Nanobody replacements against an archaeal zinc-finger domain protein

The target is a transcription factor zinc-finger domain-containing protein from Methanomicrobiales, possibly just one domain of it.

Target sequence: MNGVNSCPRCSGHAVFKIEPSGRSHKSGYFQCPNCGLKLGEVVATNAVPDSAIQEYAAISWDRKAQRWRPEDE

Starting nanobody binder, numbered sequentially along the chain: QVQLQESGGGLVQAGGSLRLSCAASGTSVSTNPSGWYRQAPGKERELVASIIISGGTEYADSVKGRFTISRDNAKNTVYLQMNSLKPEDTAVYYCAVYDRKSLESGIIYEYWGQGTQVTVSS

Modelled complex:
């Protein structure tokens, strides 16, 4: 589940992170540890398996990374 | 309209086997992750098995080696093969599909079946 495209800002390798989002939800996303770029955030209830969130977040990272432009920042 | 219909539950003796089916409509088991959960009386619902889009599977420790999740994309159906059943497997079993209606949305929609009873006698 770590096969996301390279970071579009710095070519680093983004890593999956997941954290609580309130008491009943969690948020998953990929973030480049080199430059901090964060793309592909997914919010789900605690019932959803982390692997499903990671898979969806990876798809979102790749799609958003393809369209990322420096001027968007 | 999303509908999930479980079938295959029933009464079985310890050591026996059952195969649960979850037929989906209005959502796709080939492009969305799915899972099986169970809930015994007085207990919290627990994840039993899940399968993600790429085919990766996860299992609760209590069922590893005994239960197998699978899917048939042509029939749009998810299965749970339950072998070596024990009385503690007695519960209502629910299937779920986690559908992200849009690739642009960060929101996952949860769809649940009505449940099928599995009773394992000692």
């Amino acid at each position: 589940m770590n096969g996301v495209n390279s970071c579009p800002r710095c070519s680093g390798h983004a890593v999956f992170k997941i954290e609580p989002s309130g008491r009943s939800h969690k948020s998953g996303y990929f973030q480049c540890p080199n430059c901090g770029l964060k793309l592909g955030e997914v919010v789900a209830t605690n019932a959803v398996p982390d692997s499903a969130i990671q898979e969806y977040a990876a798809i979102s990272w790749d799609r958003k990374a393809q369209r990322w432009r420096p001027e968007d920042e | 309209q999303v509908q999930l219909q479980e079938s295959g539950g029933g009464l079985v003796q310890a050591g026996g086997s059952l195969r649960l089916s979850c037929a989906a409509s209005g959502t796709s088991v080939s492009t969305n992750p799915s899972g099986w959960y169970r809930q015994a009386p007085g207990k919290e619902r627990e994840l039993v098995a899940s399968i993600i889009i790429s085919g990766g599977t996860e299992y609760a420790d209590s069922v590893k080696g005994r239960f197998t999740i699978s899917r048939d994309n042509a029939k749009n159906t998810v299965y749970l093969q339950m072998n070596s059943l024990k009385p503690e497997d007695t519960a209502v079993y629910y299937c779920a599909v986690y559908d992200r209606k849009s690739l642009e949305s960060g929101i996952i929609y949860e769809y649940w079946g009505q449940g099928t009873q599995v009773t394992v006698s000692s």

All structures and binding outcomes here are computed predictions, and none comes from an experiment.

Binder Leu103, in CDR3, rests against Arg63 on the target's helix. If the starting design acquires p.Leu103Phe, which way is binding predicted to move?

Result: Probably nowhere, so the starting design remains the running best. The ring also reaches target Ile59, but binder Arg100 loses its hydrogen bond to target Ser60, and the two changes may cancel.

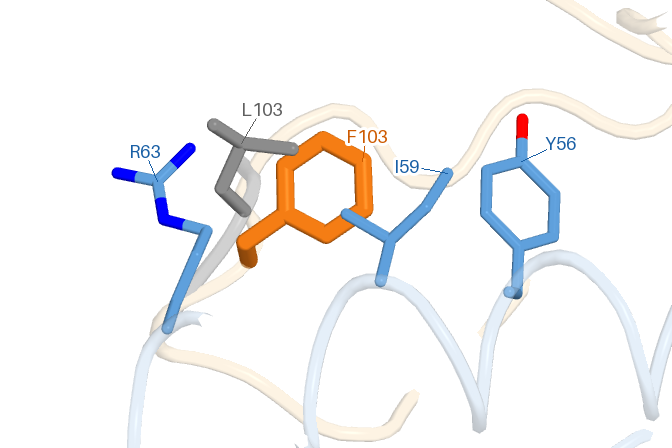
Close-up of p.Leu103Phe with target Tyr56, Ile59 and Arg63, showing the old side chain in gray, the new in orange and the target's residues in blue. Throughout, dashed lines are the polar contacts of just the one model drawn; the discussion ignores those that don't recur across predictions.

In CDR3, binder Tyr98 lies against target Val48 and Pro49, its backbone hydrogen-bonded to target Tyr56. Binder Ile108 touches target Val42, Ala44 and Tyr56. What is the predicted net effect of p.Tyr98Leu with p.Ile108Ser?

Result: A large loss in predicted binding. Leu98 touches target Val48 and Tyr56 but misses Pro49, while Ser108 trades its packing for a hydrogen bond to the target's Val43 backbone. Stripping cover from this nonpolar surface is probably costly, though the blame cannot be divided.

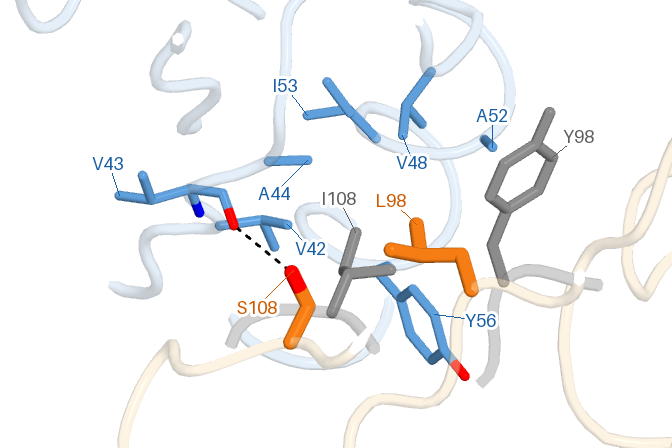
Close-up of p.Tyr98Leu and p.Ile108Ser with target Val42, Ala44, Val48 and Tyr56.

Binder Arg100, in CDR3, leans on target Tyr56 and hydrogen-bonds to its backbone and to target Ser60. True or false: p.Arg100Val would boost predicted affinity.

Result: True, and this mutant becomes the running best. Valine gives up the hydrogen bonds but still touches target Tyr56. Binder Ile108 gains contact with target Ile53 and a backbone bond to target Val43, although binder Glu104 loses its salt bridge to target Arg63. A compact nonpolar group seems to suit the aromatic ring better than a long charged one.

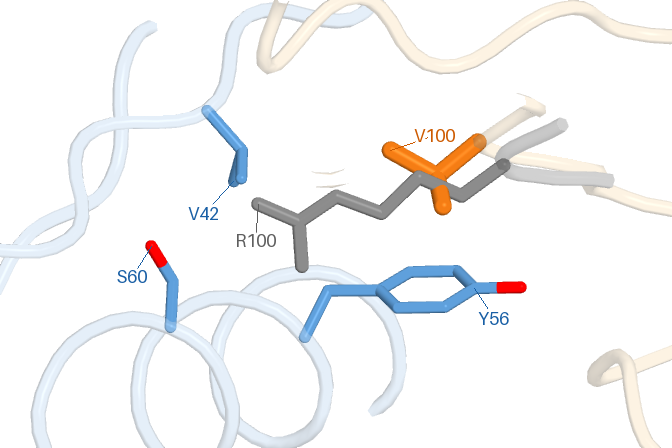
Close-up of p.Arg100Val with target Val42, Tyr56 and Ser60.

Binder Glu104, in CDR3, forms a salt bridge with target Arg67. Assume p.Glu104Gly is introduced. Is binding predicted to drop?

Result: Yes, it is predicted to drop. Glycine makes no lasting contact with the target. Losing the charge pair and loosening the loop probably outweigh a new contact between binder Leu103 and target Ile59.

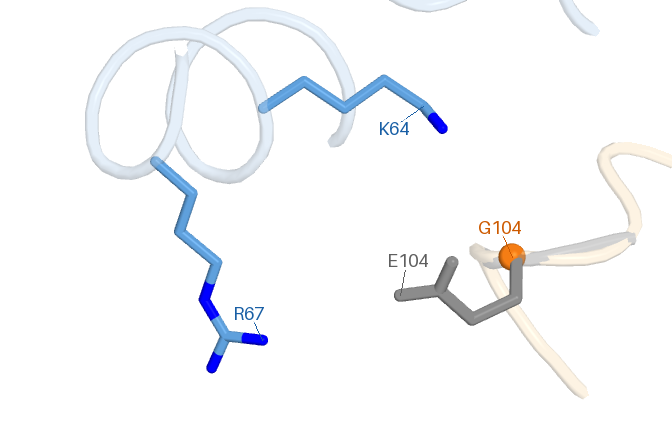
Close-up of p.Glu104Gly with target Lys64 and Arg67.

Binder Ile52, in CDR2, sits against Ser51, Ala52 and Glu55 of the target's helix, and binder Leu103 touches target Arg63. Where would p.Ile52Val with p.Leu103Ala take predicted binding?

Result: Far downward, most likely. Val52 no longer reaches target Ala52, while Ala103 still touches target Arg63. Both shorter side chains presumably bury less of the helix, but the contacts hardly explain so large a fall.

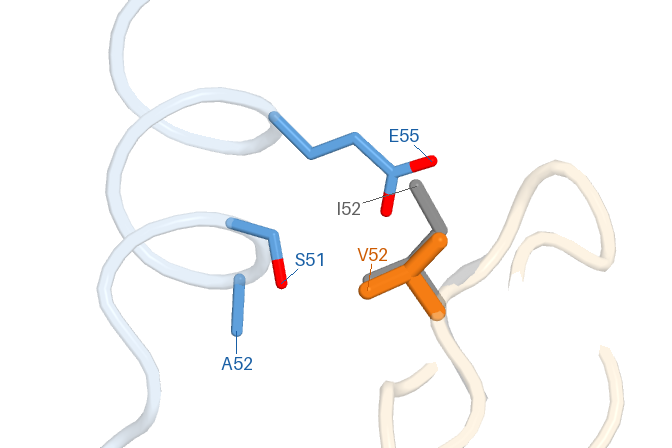
Close-up of p.Ile52Val with target Ser51, Ala52 and Glu55.

Binder Gly106, in CDR3, pairs backbone to backbone with Val43 on the target's strand. What net effect is expected from p.Gly106Ile?

Result: A net loss in predicted binding. Isoleucine reaches target Val42 and Tyr56, but neither it nor binder Ile108 retains a backbone bond to target Val43, and Ile108 leaves target Ile53. A branched side chain here probably pushes the loop off the strand.

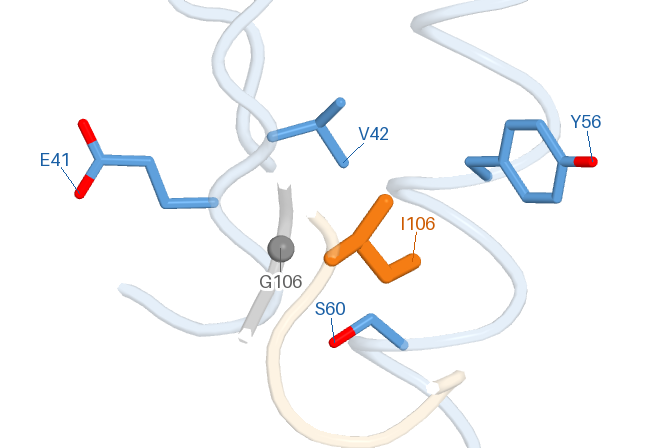
Close-up of p.Gly106Ile with target Glu41, Val42, Tyr56 and Ser60.

Binder Val100 touches target Tyr56, whereas binder Tyr109, also in CDR3, has no persistent target contact. True or false: p.Val100Leu with p.Tyr109Ile would raise predicted affinity.

Result: True, and both replacements enter the running best. Leu100 keeps target Tyr56, adds a backbone hydrogen bond to it and extends to target Val42. Ile109 stays clear of the target. Leucine's longer reach is a plausible cause, but an indirect contribution from Ile109 cannot be excluded.

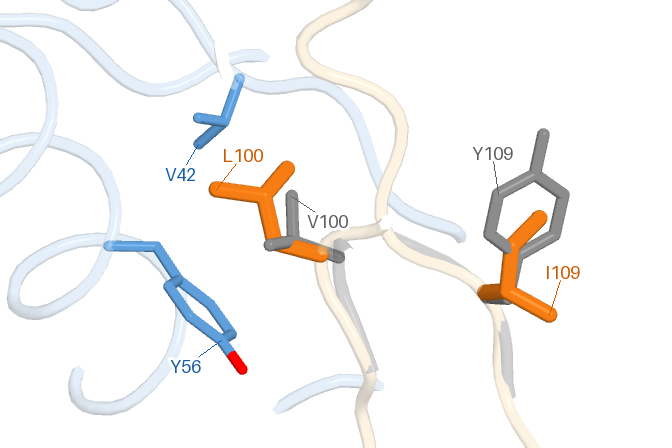
Close-up of p.Val100Leu and p.Tyr109Ile with target Val42 and Tyr56.

Binder Ile108 nestles among target Val42, Ala44, Ile53 and Tyr56, with a backbone bond to target Val43. Suppose p.Ile108Glu is made. Is binding predicted to fall?

Result: Yes, it is predicted to fall sharply. Glutamate touches only target Ala44, and binder Asn32, Pro33 and Ile53 all lose hold of target Tyr56. A charge in this nonpolar pocket between strand and helix appears to unsettle the wider interface.

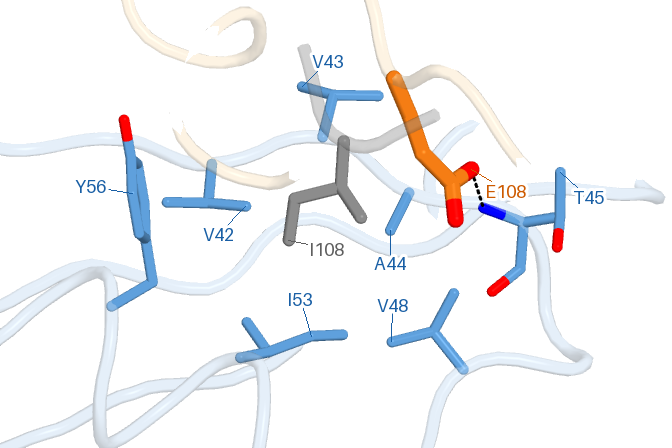
Close-up of p.Ile108Glu with target Val42, Ala44, Ile53 and Tyr56.

Binder Pro33, in CDR1, lies against target Ala52 and Tyr56. If the running best acquires p.Pro33Val, in which direction should binding move?

Result: Downward, by prediction. Valine keeps both contacts and adds a backbone hydrogen bond to target Tyr56. However, binder Ile52 leaves target Ala52, and binder Leu100 loses target Val42 and its own bond to Tyr56. Proline's rigidity may help position the neighboring loops.

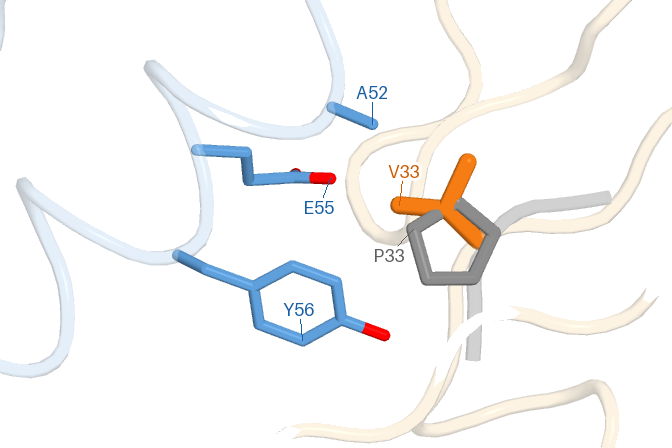
Close-up of p.Pro33Val with target Ala52, Glu55 and Tyr56.

Binder Tyr98 covers Val48 and Pro49 in a target loop and bonds through its backbone to target Tyr56. What is the computed net effect of p.Tyr98Thr?

Result: A net loss in computed binding. Threonine retains target Val48 and the backbone bond but falls short of Pro49, and binder Leu100 again loses target Val42 and its bond to Tyr56. A small side chain probably cannot replace the ring's broad surface.

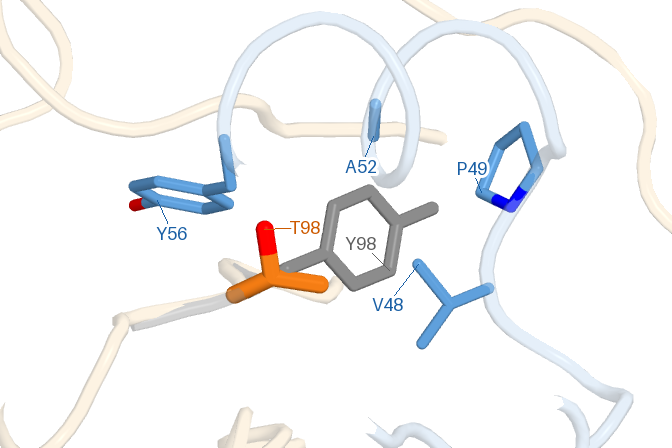
Close-up of p.Tyr98Thr with target Val48, Pro49, Ala52 and Tyr56.

Binder Ser50, in CDR2, only grazes target Pro49 and Ser51, while binder Tyr98 meets target Val48, Pro49 and Tyr56. True or false: p.Ser50Asp with p.Tyr98Arg would boost predicted affinity.

Result: False; predicted affinity goes down. Asp50 settles against target Pro49 and Arg98 preserves the tyrosine's contacts, though binder Leu100 leaves target Val42. Burying charge beside a nonpolar loop may be the cost, and either replacement could be responsible.

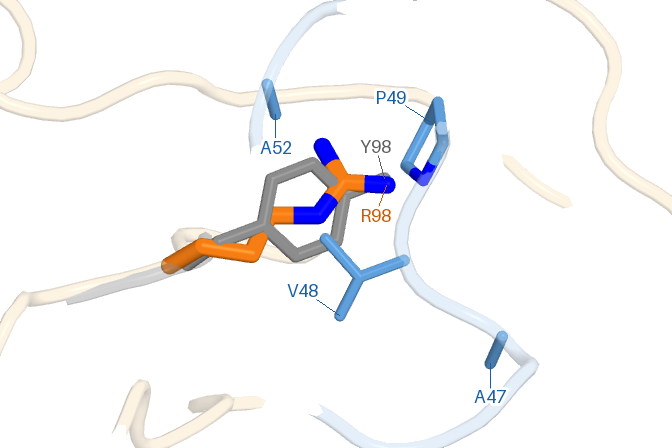
Close-up of p.Tyr98Arg with target Ala47, Val48, Pro49 and Ala52.

Binder Ile53, in CDR2, touches target Glu55 and Tyr56, and its backbone hydrogen-bonds to Glu55. Assume p.Ile53Val is introduced. Is binding predicted to drop?

Result: No, it is predicted to stay about level, and the running best keeps isoleucine. Valine loses target Tyr56, and binder Leu100 loses target Val42, but the packing and bond with target Glu55 survive. These may be what matters most here.

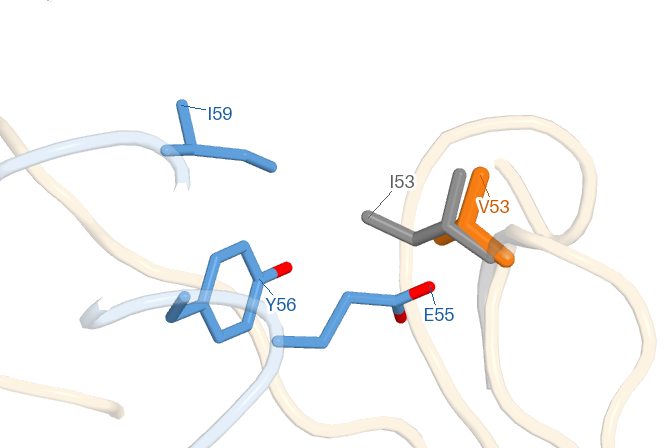
Close-up of p.Ile53Val with target Glu55, Tyr56 and Ile59.

Binder Tyr98 lies over target Val48 and Pro49, and binder Ile108 fills the pocket beside target Val42 and Tyr56. Which way would p.Tyr98Gln with p.Ile108Trp send predicted binding?

Result: Steeply downward. The mutant has no reliable modelled placement on the target, so its contacts cannot be read. Tryptophan may overfill the pocket, and glutamine may cover the loop poorly.

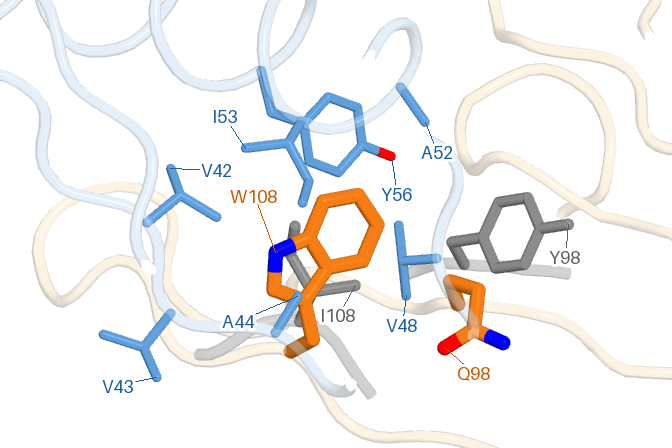
Close-up of p.Tyr98Gln and p.Ile108Trp with target Val42, Ala44, Val48 and Tyr56.

In CDR3, binder Asp99 just brushes target Tyr56. Binder Glu110 touches target Thr45 and Val48 and hydrogen-bonds to Thr45. What net effect is predicted for p.Asp99Glu with p.Glu110Pro?

Result: A net gain in predicted binding, and both replacements join the running best. Glu99 remains marginal, Pro110 keeps only target Val48, and binder Leu100 loses target Val42 and its bond to Tyr56. These losses do not explain the gain. Proline might stiffen the loop and remove a charge from beside a nonpolar patch, but neither replacement is tested alone.

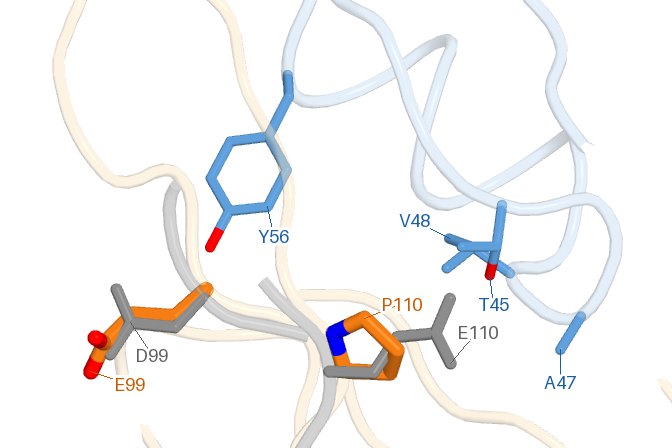
Close-up of p.Asp99Glu and p.Glu110Pro with target Thr45, Ala47, Val48 and Tyr56.

Binder Ser50 skims target Pro49 and Ser51. Binder Ile108 now touches target Val42, Ala44, Val48, Ile53 and Tyr56 and pairs with the Val43 backbone. True or false: p.Ser50Leu with p.Ile108Leu would raise predicted affinity.

Result: False; predicted affinity falls a long way. Leu50 meets target Pro49 and Leu108 keeps every partner, while a backbone bond to target Tyr56 disappears at binder Tyr98 and appears at binder Thr31. The contacts leave the loss largely unexplained; crowding at binder position 50 or a poorer shape at 108 are both possible.

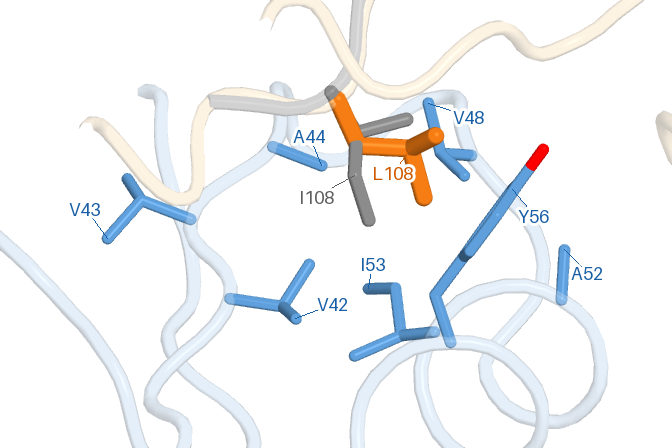
Close-up of p.Ile108Leu with target Val42, Ala44, Val48, Ile53 and Tyr56.

Binder Ile53 rests on target Glu55 and Tyr56, and binder Tyr98 on target Val48 and Pro49. Suppose p.Ile53Trp and p.Tyr98Glu are made together. Is binding predicted to fall?

Result: Yes, it is predicted to fall greatly, and no dependable bound arrangement emerges. Bulk against the helix, a charge against the nonpolar loop, or both could be at fault.

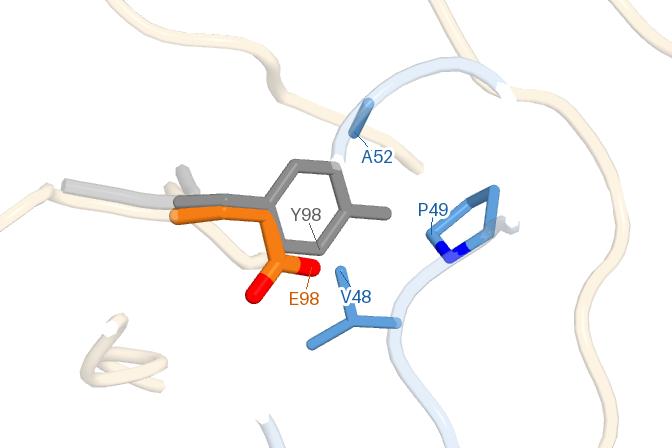
Close-up of p.Tyr98Glu with target Val48, Pro49 and Ala52.

Binder Ile53 contacts target Glu55 and Tyr56. Binder Leu103 now touches target Ser60 and Arg63, with a backbone bond to target Lys64. Where would p.Ile53Phe with p.Leu103Phe move predicted binding?

Result: Downward, most likely. Both rings reach target Ile59, but Phe53 leaves target Tyr56 and Phe103 loses the bond to target Lys64. Since p.Leu103Phe alone is about neutral in the starting design, suspicion leans toward bulk at binder position 53, although the surrounding loop has since changed.

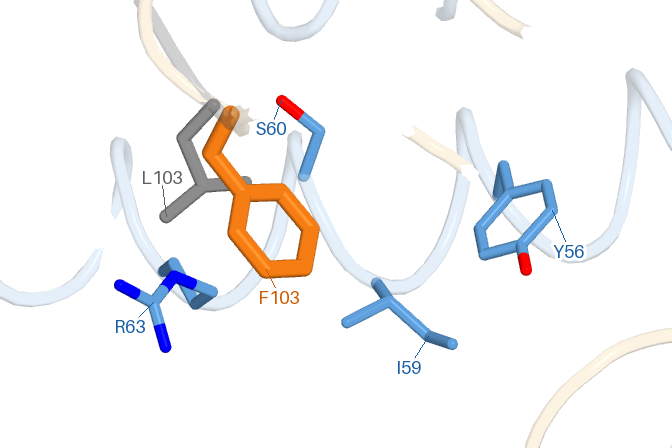
Close-up of p.Leu103Phe with target Tyr56, Ile59, Ser60 and Arg63.

Binder Ile108 occupies the pocket lined by target Val42, Ala44, Val48, Ile53 and Tyr56. What is the expected net effect of p.Ile108Arg?

Result: A large loss in predicted binding. Arginine bonds backbone to backbone with target Val43 and Thr45 and hydrogen-bonds to Tyr56, yet abandons Val42, Val48 and Ile53. Binder Leu103 also loses its packing against the helix. As with glutamate, a charged group seems a poor substitute for nonpolar filling, even with extra hydrogen bonds.

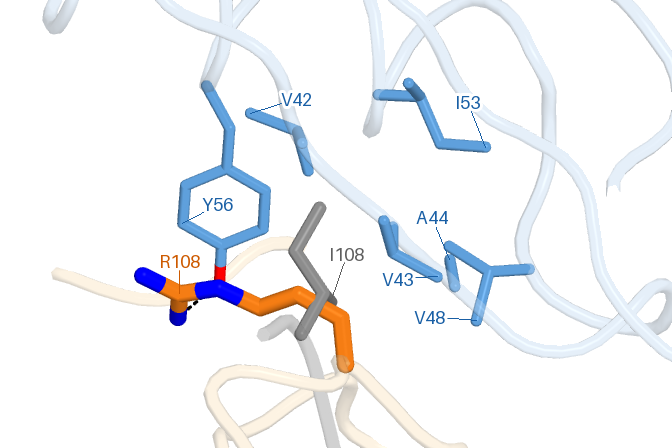
Close-up of p.Ile108Arg with target Val42, Val43, Ala44, Val48 and Tyr56.

Binder Ser50 lightly touches target Pro49 and Ser51, and binder Gly106 pairs with the target's Val43 backbone. True or false: p.Ser50Pro with p.Gly106Lys would boost predicted affinity.

Result: False; predicted affinity goes down. Pro50 meets target Pro49, and Lys106 keeps the backbone pairing while adding a salt bridge to target Glu41. Binder Leu103 loses its bond to target Lys64. Proline may distort the binder's strand, or the loop may need glycine's flexibility; this mutant cannot separate the two.

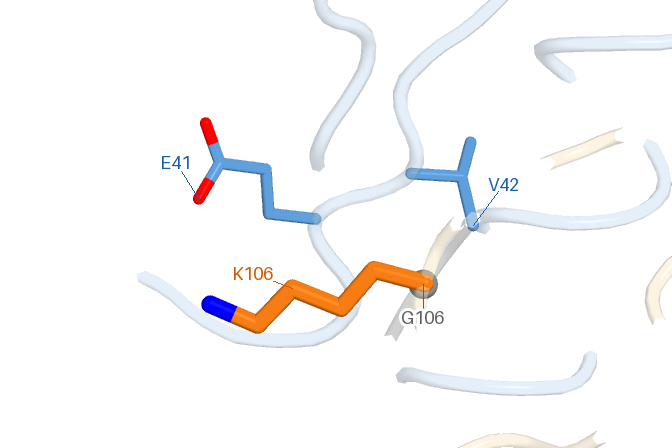
Close-up of p.Gly106Lys with target Glu41 and Val42.

The overall best design carries p.Asp99Glu, p.Arg100Leu (by way of valine), p.Tyr109Ile and p.Glu110Pro, all in CDR3. Its interface is confidently modelled, and it is predicted to bind far better than the starting design.

Final sequence: QVQLQESGGGLVQAGGSLRLSCAASGTSVSTNPSGWYRQAPGKERELVASIIISGGTEYADSVKGRFTISRDNAKNTVYLQMNSLKPEDTAVYYCAVYELKSLESGIIIPYWGQGTQVTVSS

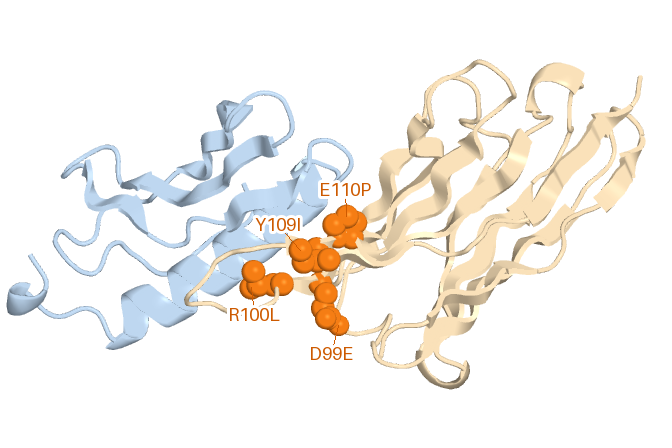
The whole final complex, with the target in pale blue, the binder in pale orange and the side chains that differ from the start as orange spheres.

The predictions favor a binder that surrounds target Tyr56 and covers the nearby nonpolar surface. They prefer isoleucine at binder position 108, in the pocket between strand and helix, and tyrosine at 98, over target Val48 and Pro49. Beside target Tyr56, they favor binder Pro33 and an uncharged aliphatic residue at 100. Binder Gly106 and Ile108 supply backbone pairing with target Val43. Binder Glu99, Ile109 and Pro110 are favored only as parts of paired replacements.

Along the target's helix, the predictions support keeping binder Ile52, isoleucine or valine at 53, and leucine at 103. They also favor binder Glu104 over glycine, although its salt bridge is absent from the final model. Hydrogen bonds from binder Asn32, Ser54 and Glu58 to target Tyr56, Glu55 and Ser51, respectively, persist but are untested.

The predictions disfavor charge of either sign at binder position 108, a small side chain at 98 and a branched one at 106. Less certainly, because the evidence comes from paired replacements, they disfavor charge at 98, large rings at 53 or 108, and anything bigger than serine at 50. On this target, an added hydrogen bond or salt bridge seems a weaker guide to predicted binding than a well-shaped nonpolar fit.